# An antibody Fv against a cyanobacterial S1 motif protein

The starting design was an antibody Fv that sat over a loop and the neighbouring strands of an S1 motif domain-containing protein from Cyanobacteriota. All structures and outcomes here were computed by a prediction model, not measured.

Target: MSDLIQEMSDPFWNQVKSTYRLGELIHGKVEHHAPFGIFVDISDERVRGLVQITDFVDRGDMTPEMYPDIGSPIGAVVIGYIEDDRNQIWLSVKPSVLQKALVRLKISATSEQS

Starting design: VH: QVQLVQSGAEVKKPGASVKVSCKASGYTFTRHPMHWVRQAPGQGLEWMGRIIPVNGDTKYAPRLQDRVTMTRDTSTSTVYMELSSLRSEDTAVYYCARPRDSNLQDSTSLAYWGQGTTVTVSS VL: DVVMTQSPLSLPVTLGQPASISCKSSQSLVDKYGNRFLNWFQQRPGQSPRRLIYKVSKRSSGVPDRFSGSGSGTDFTLKISRVEAEDVGVYYCMQTEEGPLTFGQGTRLEIK

The two are predicted to dock like this:
């Protein structure tokens, strides 16, 4: 009972998730390269962005030699949250995921103009 | 629900190899690393390494790096741990374990555990 | 490697009484973002380890509130407010700050 209440009412994660919503395209800078992915500085002292090595390409193999350079601007889509060990925003730059997010933004912009 | 079901107990002679399986179900197999941890009789827990199932990338404990190999079969959602050149000191219960979140980092908390596989190395 | 040291290694306790287990790390388990990398596991006789506590003080799902974790820096404590018969087993701390993952030696809790 108390664990369920604590999980449902975590004020830290409630605030973070309201800021970084699933499916949202966000922008940052490549901060660090690791064997498992790249960290993204999203200008938030509470959390780091993480694009895991599995979330770069729709097909084929991804290797660390293919990572964008440290300091490069990067746009990425929020696909989840890593809450268990480290406070991280799970990001994707897969072309299919980016395309879906861009279509969503284009539809929203068109609706506001009409 | 997450389930990790390991292969049965094994008895081996020194110098042989053993291959333990861990079949995963109840989640997207390729989204989570799988770790292996062993426990010698009356002893504590020792991390052996982990594998990333989507690409087969591995990282091993330095003590075991020369003798351990981890592989996976994505079509059966199964990971394998093989330990070669067995010694009596390798007698242990071997566990597969998985983090809660989709976090491919090496240093993650282990929320789900297999039932364990006893490997006995004796002459 | 980060060395994890538990005390006591053997802990006989009377049913209904509190129990306390100490774990000390060879380096701080808190990073610059405030993440805390200390976990506690319970291993009942003949069973696999079960995670009790993560992030020093957060209970895993299904863990009774008589279990609590505390500590900072390099010094950590697991407390059981009232020991029950089902609490018999070995308790391990584990760090997740850096690889390889390392465990304390274990504390065997027994009912006396």
């Amino acid at each position: 009972m108390s664990d369920l209440i604590q999980e449902m009412s975590d004020p830290f994660w409630n605030q973070v998730k309201s800021t970084y919503r699933l499916g949202e395209l966000i922008h940052g800078k490549v901060e660090h390269h690791a064997p498992f992915g790249i960290f993204v500085d999203i200008s938030d002292e509470r959390v780091r962005g993480l694009v895991q090595i599995t979330d770069f390409v729709d097909r084929g193999d991804m290797t660390p030699e293919m990572y964008p350079d440290i300091g490069s601007p990067i746009g990425a889509v929020v696909i989840g949250y890593i809450e268990d060990d480290r406070n991280q925003i799970w990001l994707s730059v897969k072309p299919s995921v980016l395309q879906k997010a861009l279509v969503r933004l284009k539809i929203s912009a068109t609706s506001e103009q009409s | 629900q997450v389930q990790l079901v390991q292969s049965g107990a094994e008895v081996k002679k020194p110098g042989a190899s053993v291959k333990v399986s861990c079949k995963a179900s109840g989640y997207t197999f390729t989204r989570h690393p799988m770790h292996w941890v062993r426990q010698a009789p009356g002893q504590g827990l020792e991390w052996m390494g982990r594998i990333i199932p989507v690409n087969g990338d591995t990282k091993y404990a330095p003590r075991l790096q020369d003798r351990v190999t981890m592989t996976r079969d994505t079509s059966t959602s199964t990971v394998y741990m093989e330990l070669s050149s067995l010694r009596s000191e390798d007698t242990a219960v071997y566990y597969c374990a998985r983090p809660r979140d989709s976090n491919l980092q090496d240093s993650t908390s282990l929320a789900y555990w297999g039932q364990g596989t006893t490997v006995t190395v004796s002459s | 490697d980060v060395v994890m040291t538990q005390s006591p290694l053997s802990l006989p306790v009377t049913l209904g009484q509190p129990a306390s287990i100490s774990c000390k790390s060879s380096q701080s388990l808190v990073d610059k973002y405030g993440n805390r990398f200390l976990n506690w596991f319970q291993q009942r006789p003949g069973q696999s380890p079960r995670r009790l506590i993560y992030k020093v003080s957060k209970r895993s799902s299904g863990v009774p509130d008589r279990f609590s974790g505390s500590g900072s820096g390099t010094d950590f404590t697991l407390k059981i407010s009232r020991v029950e018969a089902e609490d018999v087993g070995v308790y391990y701390c584990m760090q997740t700050e850096e690889g390889p993952l390392t465990f304390g030696q274990g504390t065997r809790l027994e009912i006396k």

Numbering is sequential along each chain rather than by an antibody scheme. Binder residues are marked HC (heavy chain) or LC (light chain), and unmarked residues are the target's.

CDR-H3 ran along the target's largely acidic loop from Glu83 to Asn87 and reached Phe36, Gln52, Ile82 and Trp90. The light chain also met that loop, notably at Asp84, Arg86 and Asn87. Each design was made from, and compared with, the best so far, called the baseline.

## Around Asp84, Asp85 and Arg86

HC Thr108Tyr enlarged a CDR-H3 residue that only grazed Asp85. Predicted affinity was unaltered. The tyrosine lay against Ile82, Asp84 and Asp85 and hydrogen-bonded to the loop backbone, but HC Ser109 lost its bond to Asp85, so gains and losses may have cancelled.

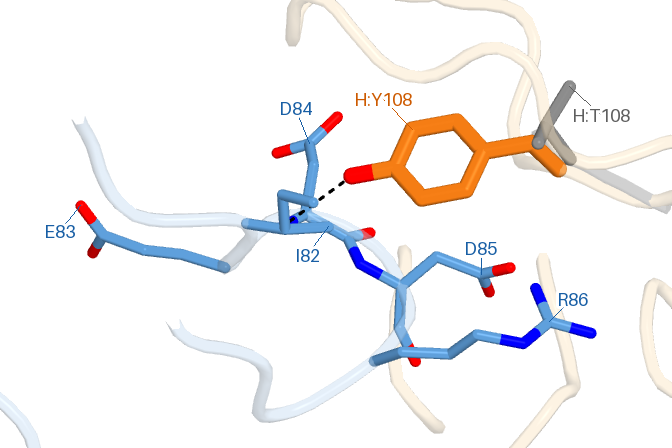
HC Thr108Tyr beside Ile82 through Arg86, with the old side chain gray, the new one orange and target residues blue. Only one of the repeated predictions is pictured each time, with dashes for its possible hydrogen bonds; a bond that most other predictions lack is treated as absent in the text.

HC Asp101Met and HC Ser109Arg came together. The aspartate had touched Ile82 and bonded to the backbone of Glu83 and Asp84, while the serine made a backbone hydrogen bond to Asp85. The change hurt predicted binding. The arginine formed a salt bridge with Asp84, but LC Arg51 lost its own, and methionine gave up the backbone bonds. Either mutation could have been responsible.

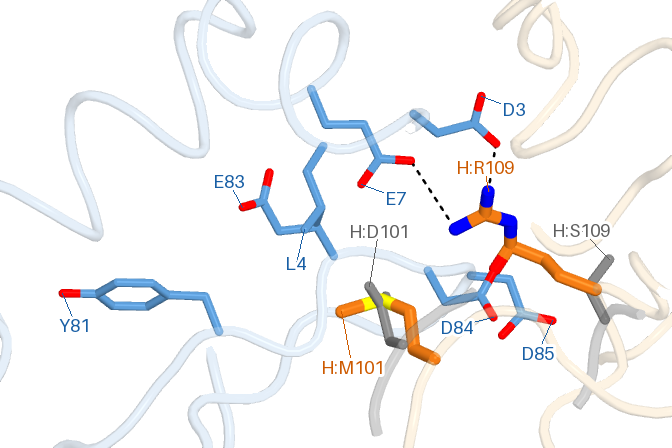
HC Asp101Met and HC Ser109Arg near Glu83, Asp84 and Asp85.

LC Phe37Asn removed a CDR-L1 ring that rested on Arg86. This variant showed no change in computed affinity. Asparagine only brushed Asp85 and Arg86, while HC Asn103 gained a hydrogen bond to Asp85. The ring seemed dispensable.

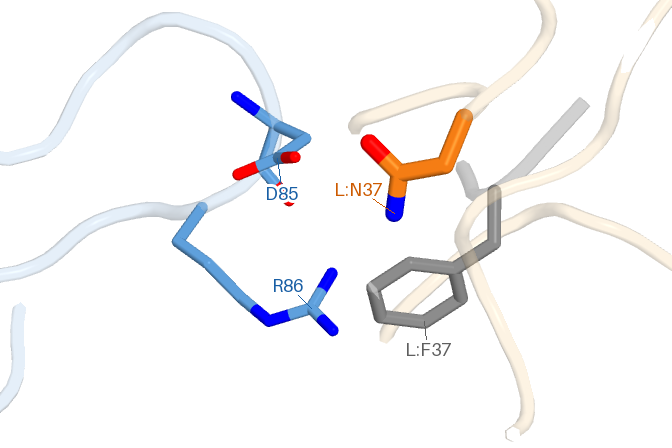
LC Phe37Asn beside Asp85 and Arg86.

HC Leu104Met, paired with HC Ser109Asn, replaced a leucine lying against Gln52 and Thr54 and the serine bonded to Asp85. With both, the Fv was predicted to grip about the same. Methionine kept the packing and backbone bond at Gln52 but left Thr54, and asparagine hardly reached the loop. Neither lost contact looked essential here.

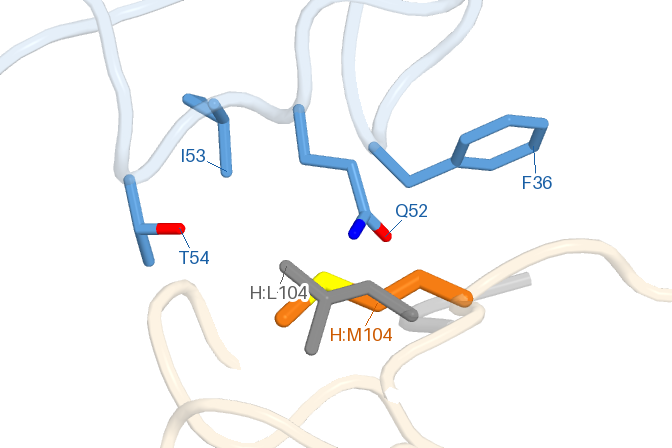
HC Leu104Met near Phe36, Gln52 and Thr54.

HC Ser109Asn was then tried alone, again at the Asp85 contact. It was modelled as likely on par with the baseline. This time the backbone hydrogen bond survived, plausibly because a main-chain interaction can tolerate a modest change of side chain.

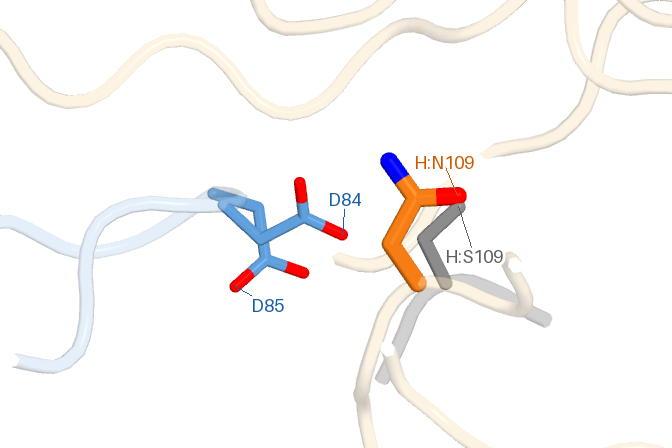
HC Ser109Asn beside Asp84 and Asp85.

## CDR-L1 and the front half of CDR-H3

LC Asn35Glu changed a CDR-L1 amide that touched Arg86 and hydrogen-bonded to Asn87, including its backbone. In the prediction, it appeared to compromise binding severely. No reliable pose emerged, so its contacts are unknown. A carboxylate cannot donate hydrogen bonds as an amide does, and the acidic loop may also have repelled it.

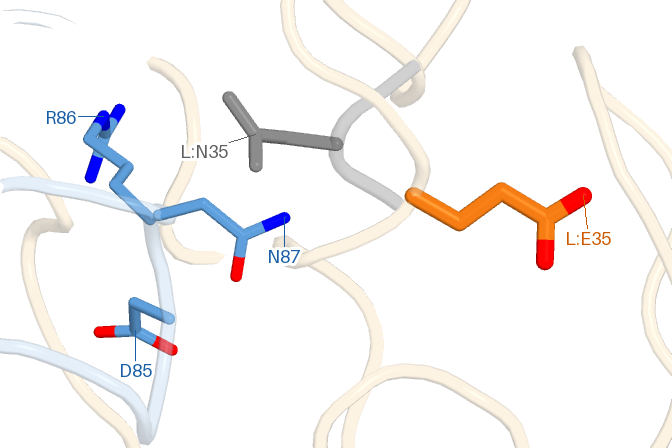
LC Asn35Glu, laid onto the earlier design's pose, near Asp85, Arg86 and Asn87.

HC Asp101Glu lengthened the acid that touched Ile82 and bonded to the backbone of Glu83 and Asp84. Predicted affinity improved, and this became the baseline. Glutamate kept those bonds and extended its packing to Glu83 and Asp84, while HC Gln105 reached Leu50. The extra methylene probably allowed a fit that outweighed having more negative charges nearby.

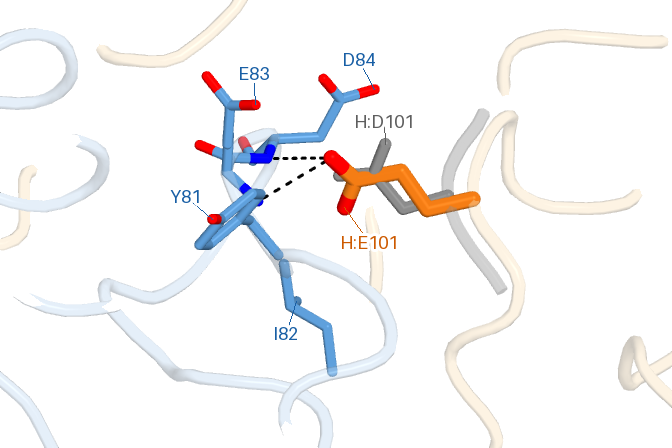
HC Asp101Glu beside Ile82, Glu83 and Asp84.

HC Ser102Tyr put a ring where serine touched Trp90 and made a backbone hydrogen bond to Gln52. The change was predicted to hurt binding. Tyrosine kept both interactions and added a bond to Thr54, but HC Arg31 came off Trp90 and HC Asn103 came off Ile82. Its rigid bulk may have displaced these neighbours.

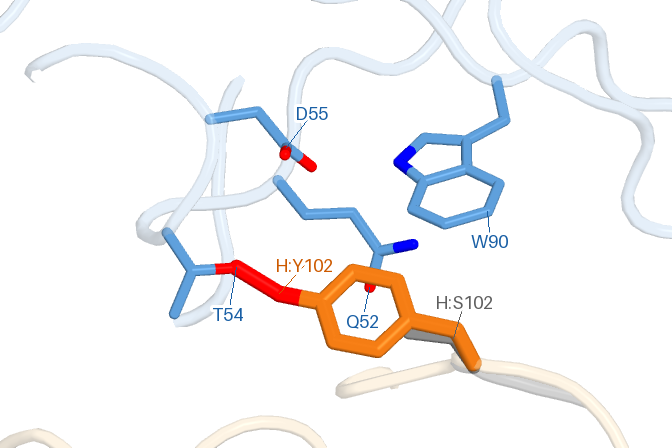
HC Ser102Tyr among Gln52, Thr54, Asp55 and Trp90.

HC Asn103Asp turned an amide resting on Ile82 into an acid of similar shape. The variant showed a large loss in computed affinity and could not be placed with confidence. Charge is the likeliest explanation, since a carboxylate would sit poorly against a hydrophobic residue next to Glu83, Asp84 and Asp85.

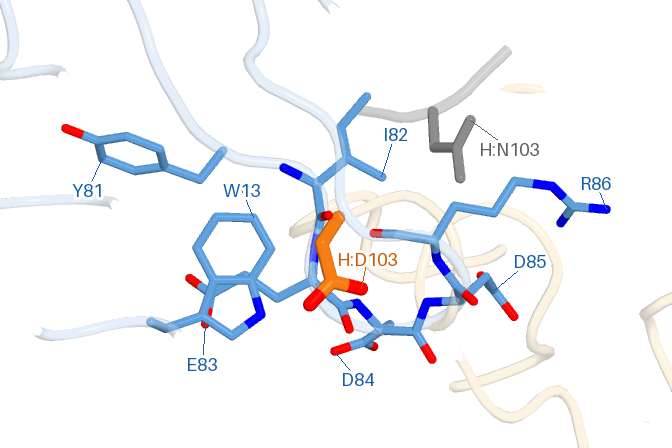
HC Asn103Asp, laid onto the earlier design's pose, near Trp13 and Tyr81 through Arg86.

LC Asn35Gln lengthened the amide that lay against Arg86 and Asn87 and bonded to the latter. With it, the expected grip was about the same. Glutamine still touched Asn87 but made no hydrogen bonds to it. This suggests that glutamate's trouble here came more from charge than from length or missing bonds.

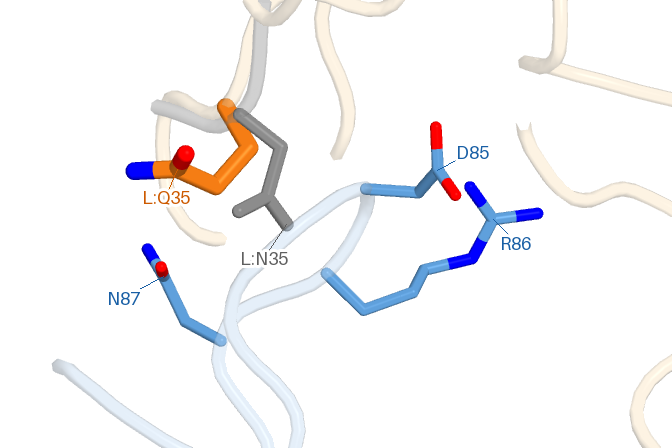
LC Asn35Gln beside Asp85, Arg86 and Asn87.

HC Ser102Gln was another substitution of the serine that met Gln52 and Trp90. The model rated it a likely better binder, and it joined HC Glu101 in the baseline. Its own contacts matched serine's, while HC Gln105 gained Phe39 and LC Tyr33 gained Arg46. A flexible side chain may have helped CDR-H3 settle where tyrosine could not, though the local contacts don't explain the gain.

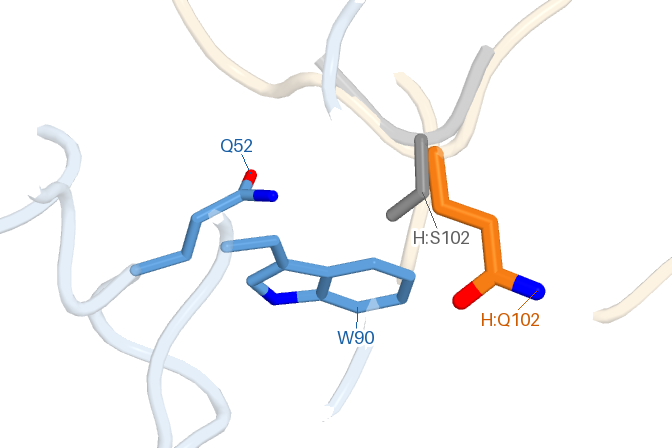
HC Ser102Gln beside Gln52 and Trp90.

## The light-chain side of the acidic loop

LC Phe37Leu and LC Tyr54Leu replaced the CDR-L1 ring on Arg86 and a framework ring on Asp84. Together they appeared to boost predicted binding, and both were carried forward. LC Leu37 touched Asp85 as well as Arg86, and LC Leu54 stayed on Asp84. Smaller hydrophobic side chains may have accommodated the loop better, but neither mutation was tested alone.

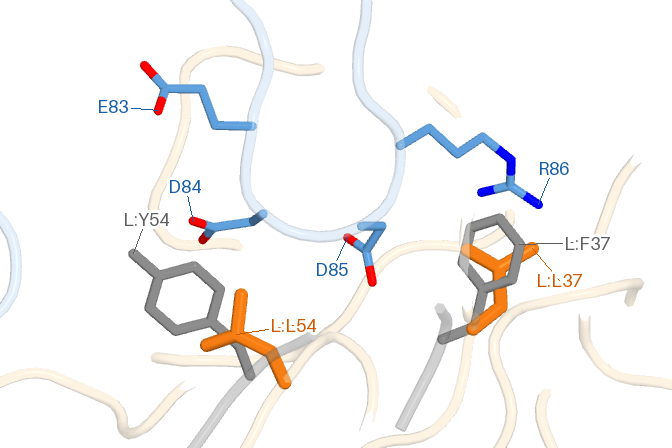
LC Phe37Leu and LC Tyr54Leu around Glu83 through Arg86.

LC Asn35Asp and LC Leu37Tyr changed the amide bonded to the Asn87 backbone and the leucine against Asp85 and Arg86. Predicted affinity was heavily compromised, and there was no trustworthy pose to inspect. An acid at LC position 35 echoed the glutamate result, although crowding by the tyrosine could also have contributed.

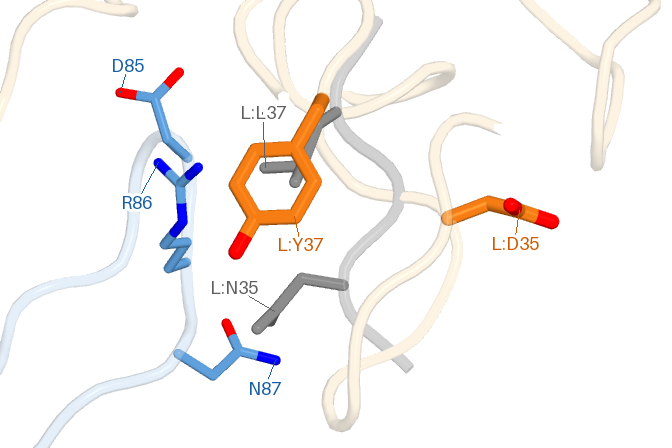
LC Asn35Asp and LC Leu37Tyr, laid onto the earlier design's pose, near Asp85, Arg86 and Asn87.

## CDR-H3 across the loop and strands

HC Ser109Tyr replaced the serine whose backbone bonded to Asp85. The change hurt modelled binding badly. Tyrosine leaned on Asp84, and the Asp85 bond passed to HC Thr108. Meanwhile HC Ser107 lost its bond to Arg86, HC Gln105 left Leu50 and HC Asp106 left Phe36. Bulk here probably pushed CDR-H3 out of place, which would fit both the tolerated asparagine and the poorer arginine-containing design.

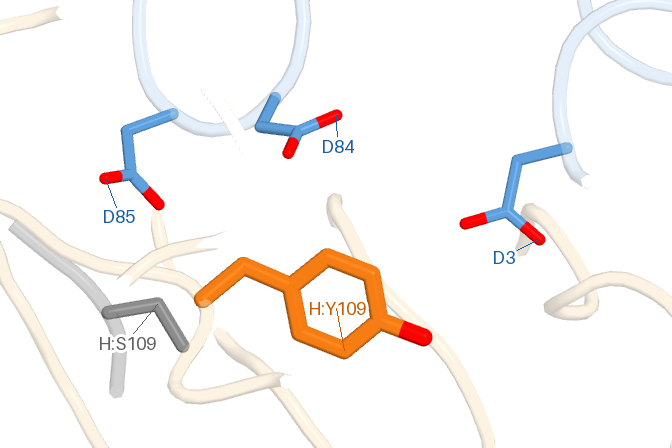
HC Ser109Tyr near Asp3, Asp84 and Asp85.

HC Gln105Asn shortened a side chain that lay across Phe36, Phe39 and Leu50 and hydrogen-bonded to Gln88. The variant lost predicted affinity. Asparagine kept only Phe36, and the backbone bonds from HC Ser107 and HC Ser109 to the loop disappeared. The amide apparently needed glutamine's reach.

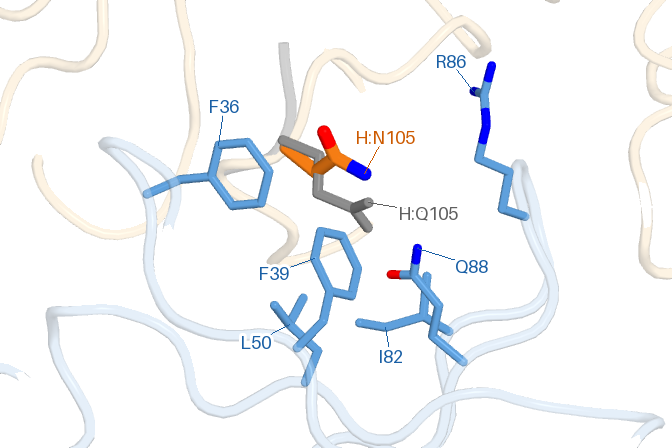
HC Gln105Asn among Phe36, Phe39, Leu50 and Gln88.

HC Gln105Leu put a nonpolar side chain in place of the glutamine spanning that hydrophobic patch and Gln88. With it, the Fv was predicted to grip far worse. The pose shifted, leaving leucine on Phe36 and Gln52, while HC Asn103 took over the Gln52 and Trp90 contacts of HC Gln102. Taken with the asparagine result, this suggests the site needed both length and a polar tip.

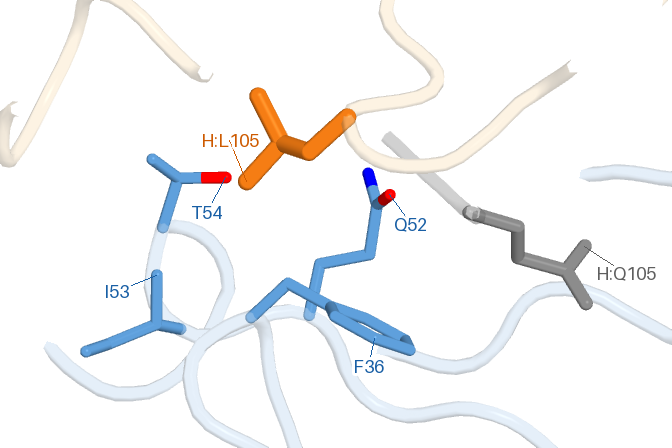
HC Gln105Leu, with the old binder laid onto the new pose, near Phe36, Gln52 and Thr54.

HC Glu101Ala trimmed the side chain that ran along Ile82, Glu83 and Asp84 and bonded to the loop backbone. It was modelled as likely a poorer binder than the baseline. Alanine retained only Asp84, and LC Lys55 traded its bond to the Glu83 backbone for one to Asp84. Relieving charge repulsion apparently did not repay the lost packing and hydrogen bonding.

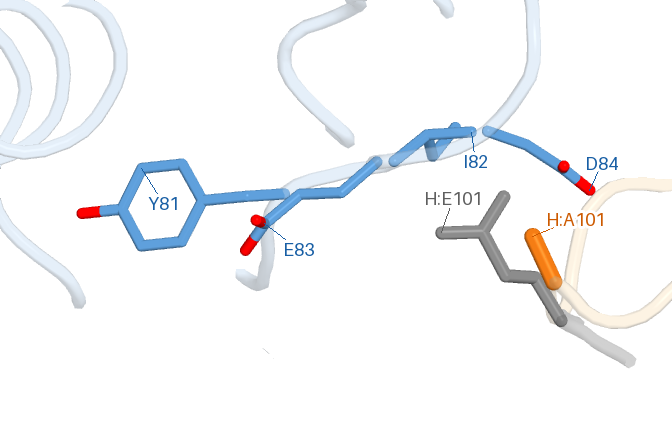
HC Glu101Ala beside Ile82, Glu83 and Asp84.

## The whole interface

The best design carried HC Asp101Glu, HC Ser102Gln, LC Phe37Leu and LC Tyr54Leu. It was predicted to bind far better than the starting design, with a confidently modelled interface.

Final design: VH: QVQLVQSGAEVKKPGASVKVSCKASGYTFTRHPMHWVRQAPGQGLEWMGRIIPVNGDTKYAPRLQDRVTMTRDTSTSTVYMELSSLRSEDTAVYYCARPREQNLQDSTSLAYWGQGTTVTVSS VL: DVVMTQSPLSLPVTLGQPASISCKSSQSLVDKYGNRLLNWFQQRPGQSPRRLILKVSKRSSGVPDRFSGSGSGTDFTLKISRVEAEDVGVYYCMQTEEGPLTFGQGTRLEIK

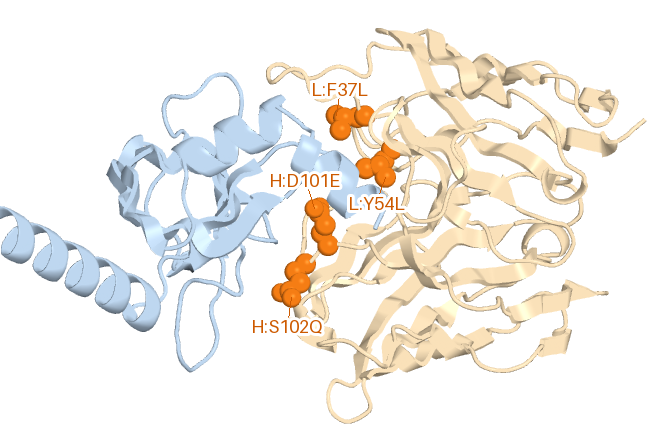
The final complex, with the target pale blue, the binder pale orange and side chains that differ from the start as orange spheres.

The predictions favor a CDR-H3 that holds the backbone of the target's acidic loop while reaching the hydrophobic patch beside it. That means glutamate at HC 101 for Glu83 and Asp84, glutamine at HC 102 against Trp90, and glutamine at HC 105 to cross Phe36, Phe39 and Leu50 and bond to Gln88. A small polar residue at HC 109 suits the backbone contact with Asp85. On the light chain, they favor a neutral amide at LC 35 beside Asn87 and leucines, as a pair, at LC 37 and LC 54.

They disfavor acids at HC 103 and LC 35, tyrosine at HC 102 or HC 109, alanine at HC 101, and a shorter or nonpolar side chain at HC 105. Near this loop, negative charge is best judged position by position: it was favored at HC 101, where the carboxylate had target backbone to bond to.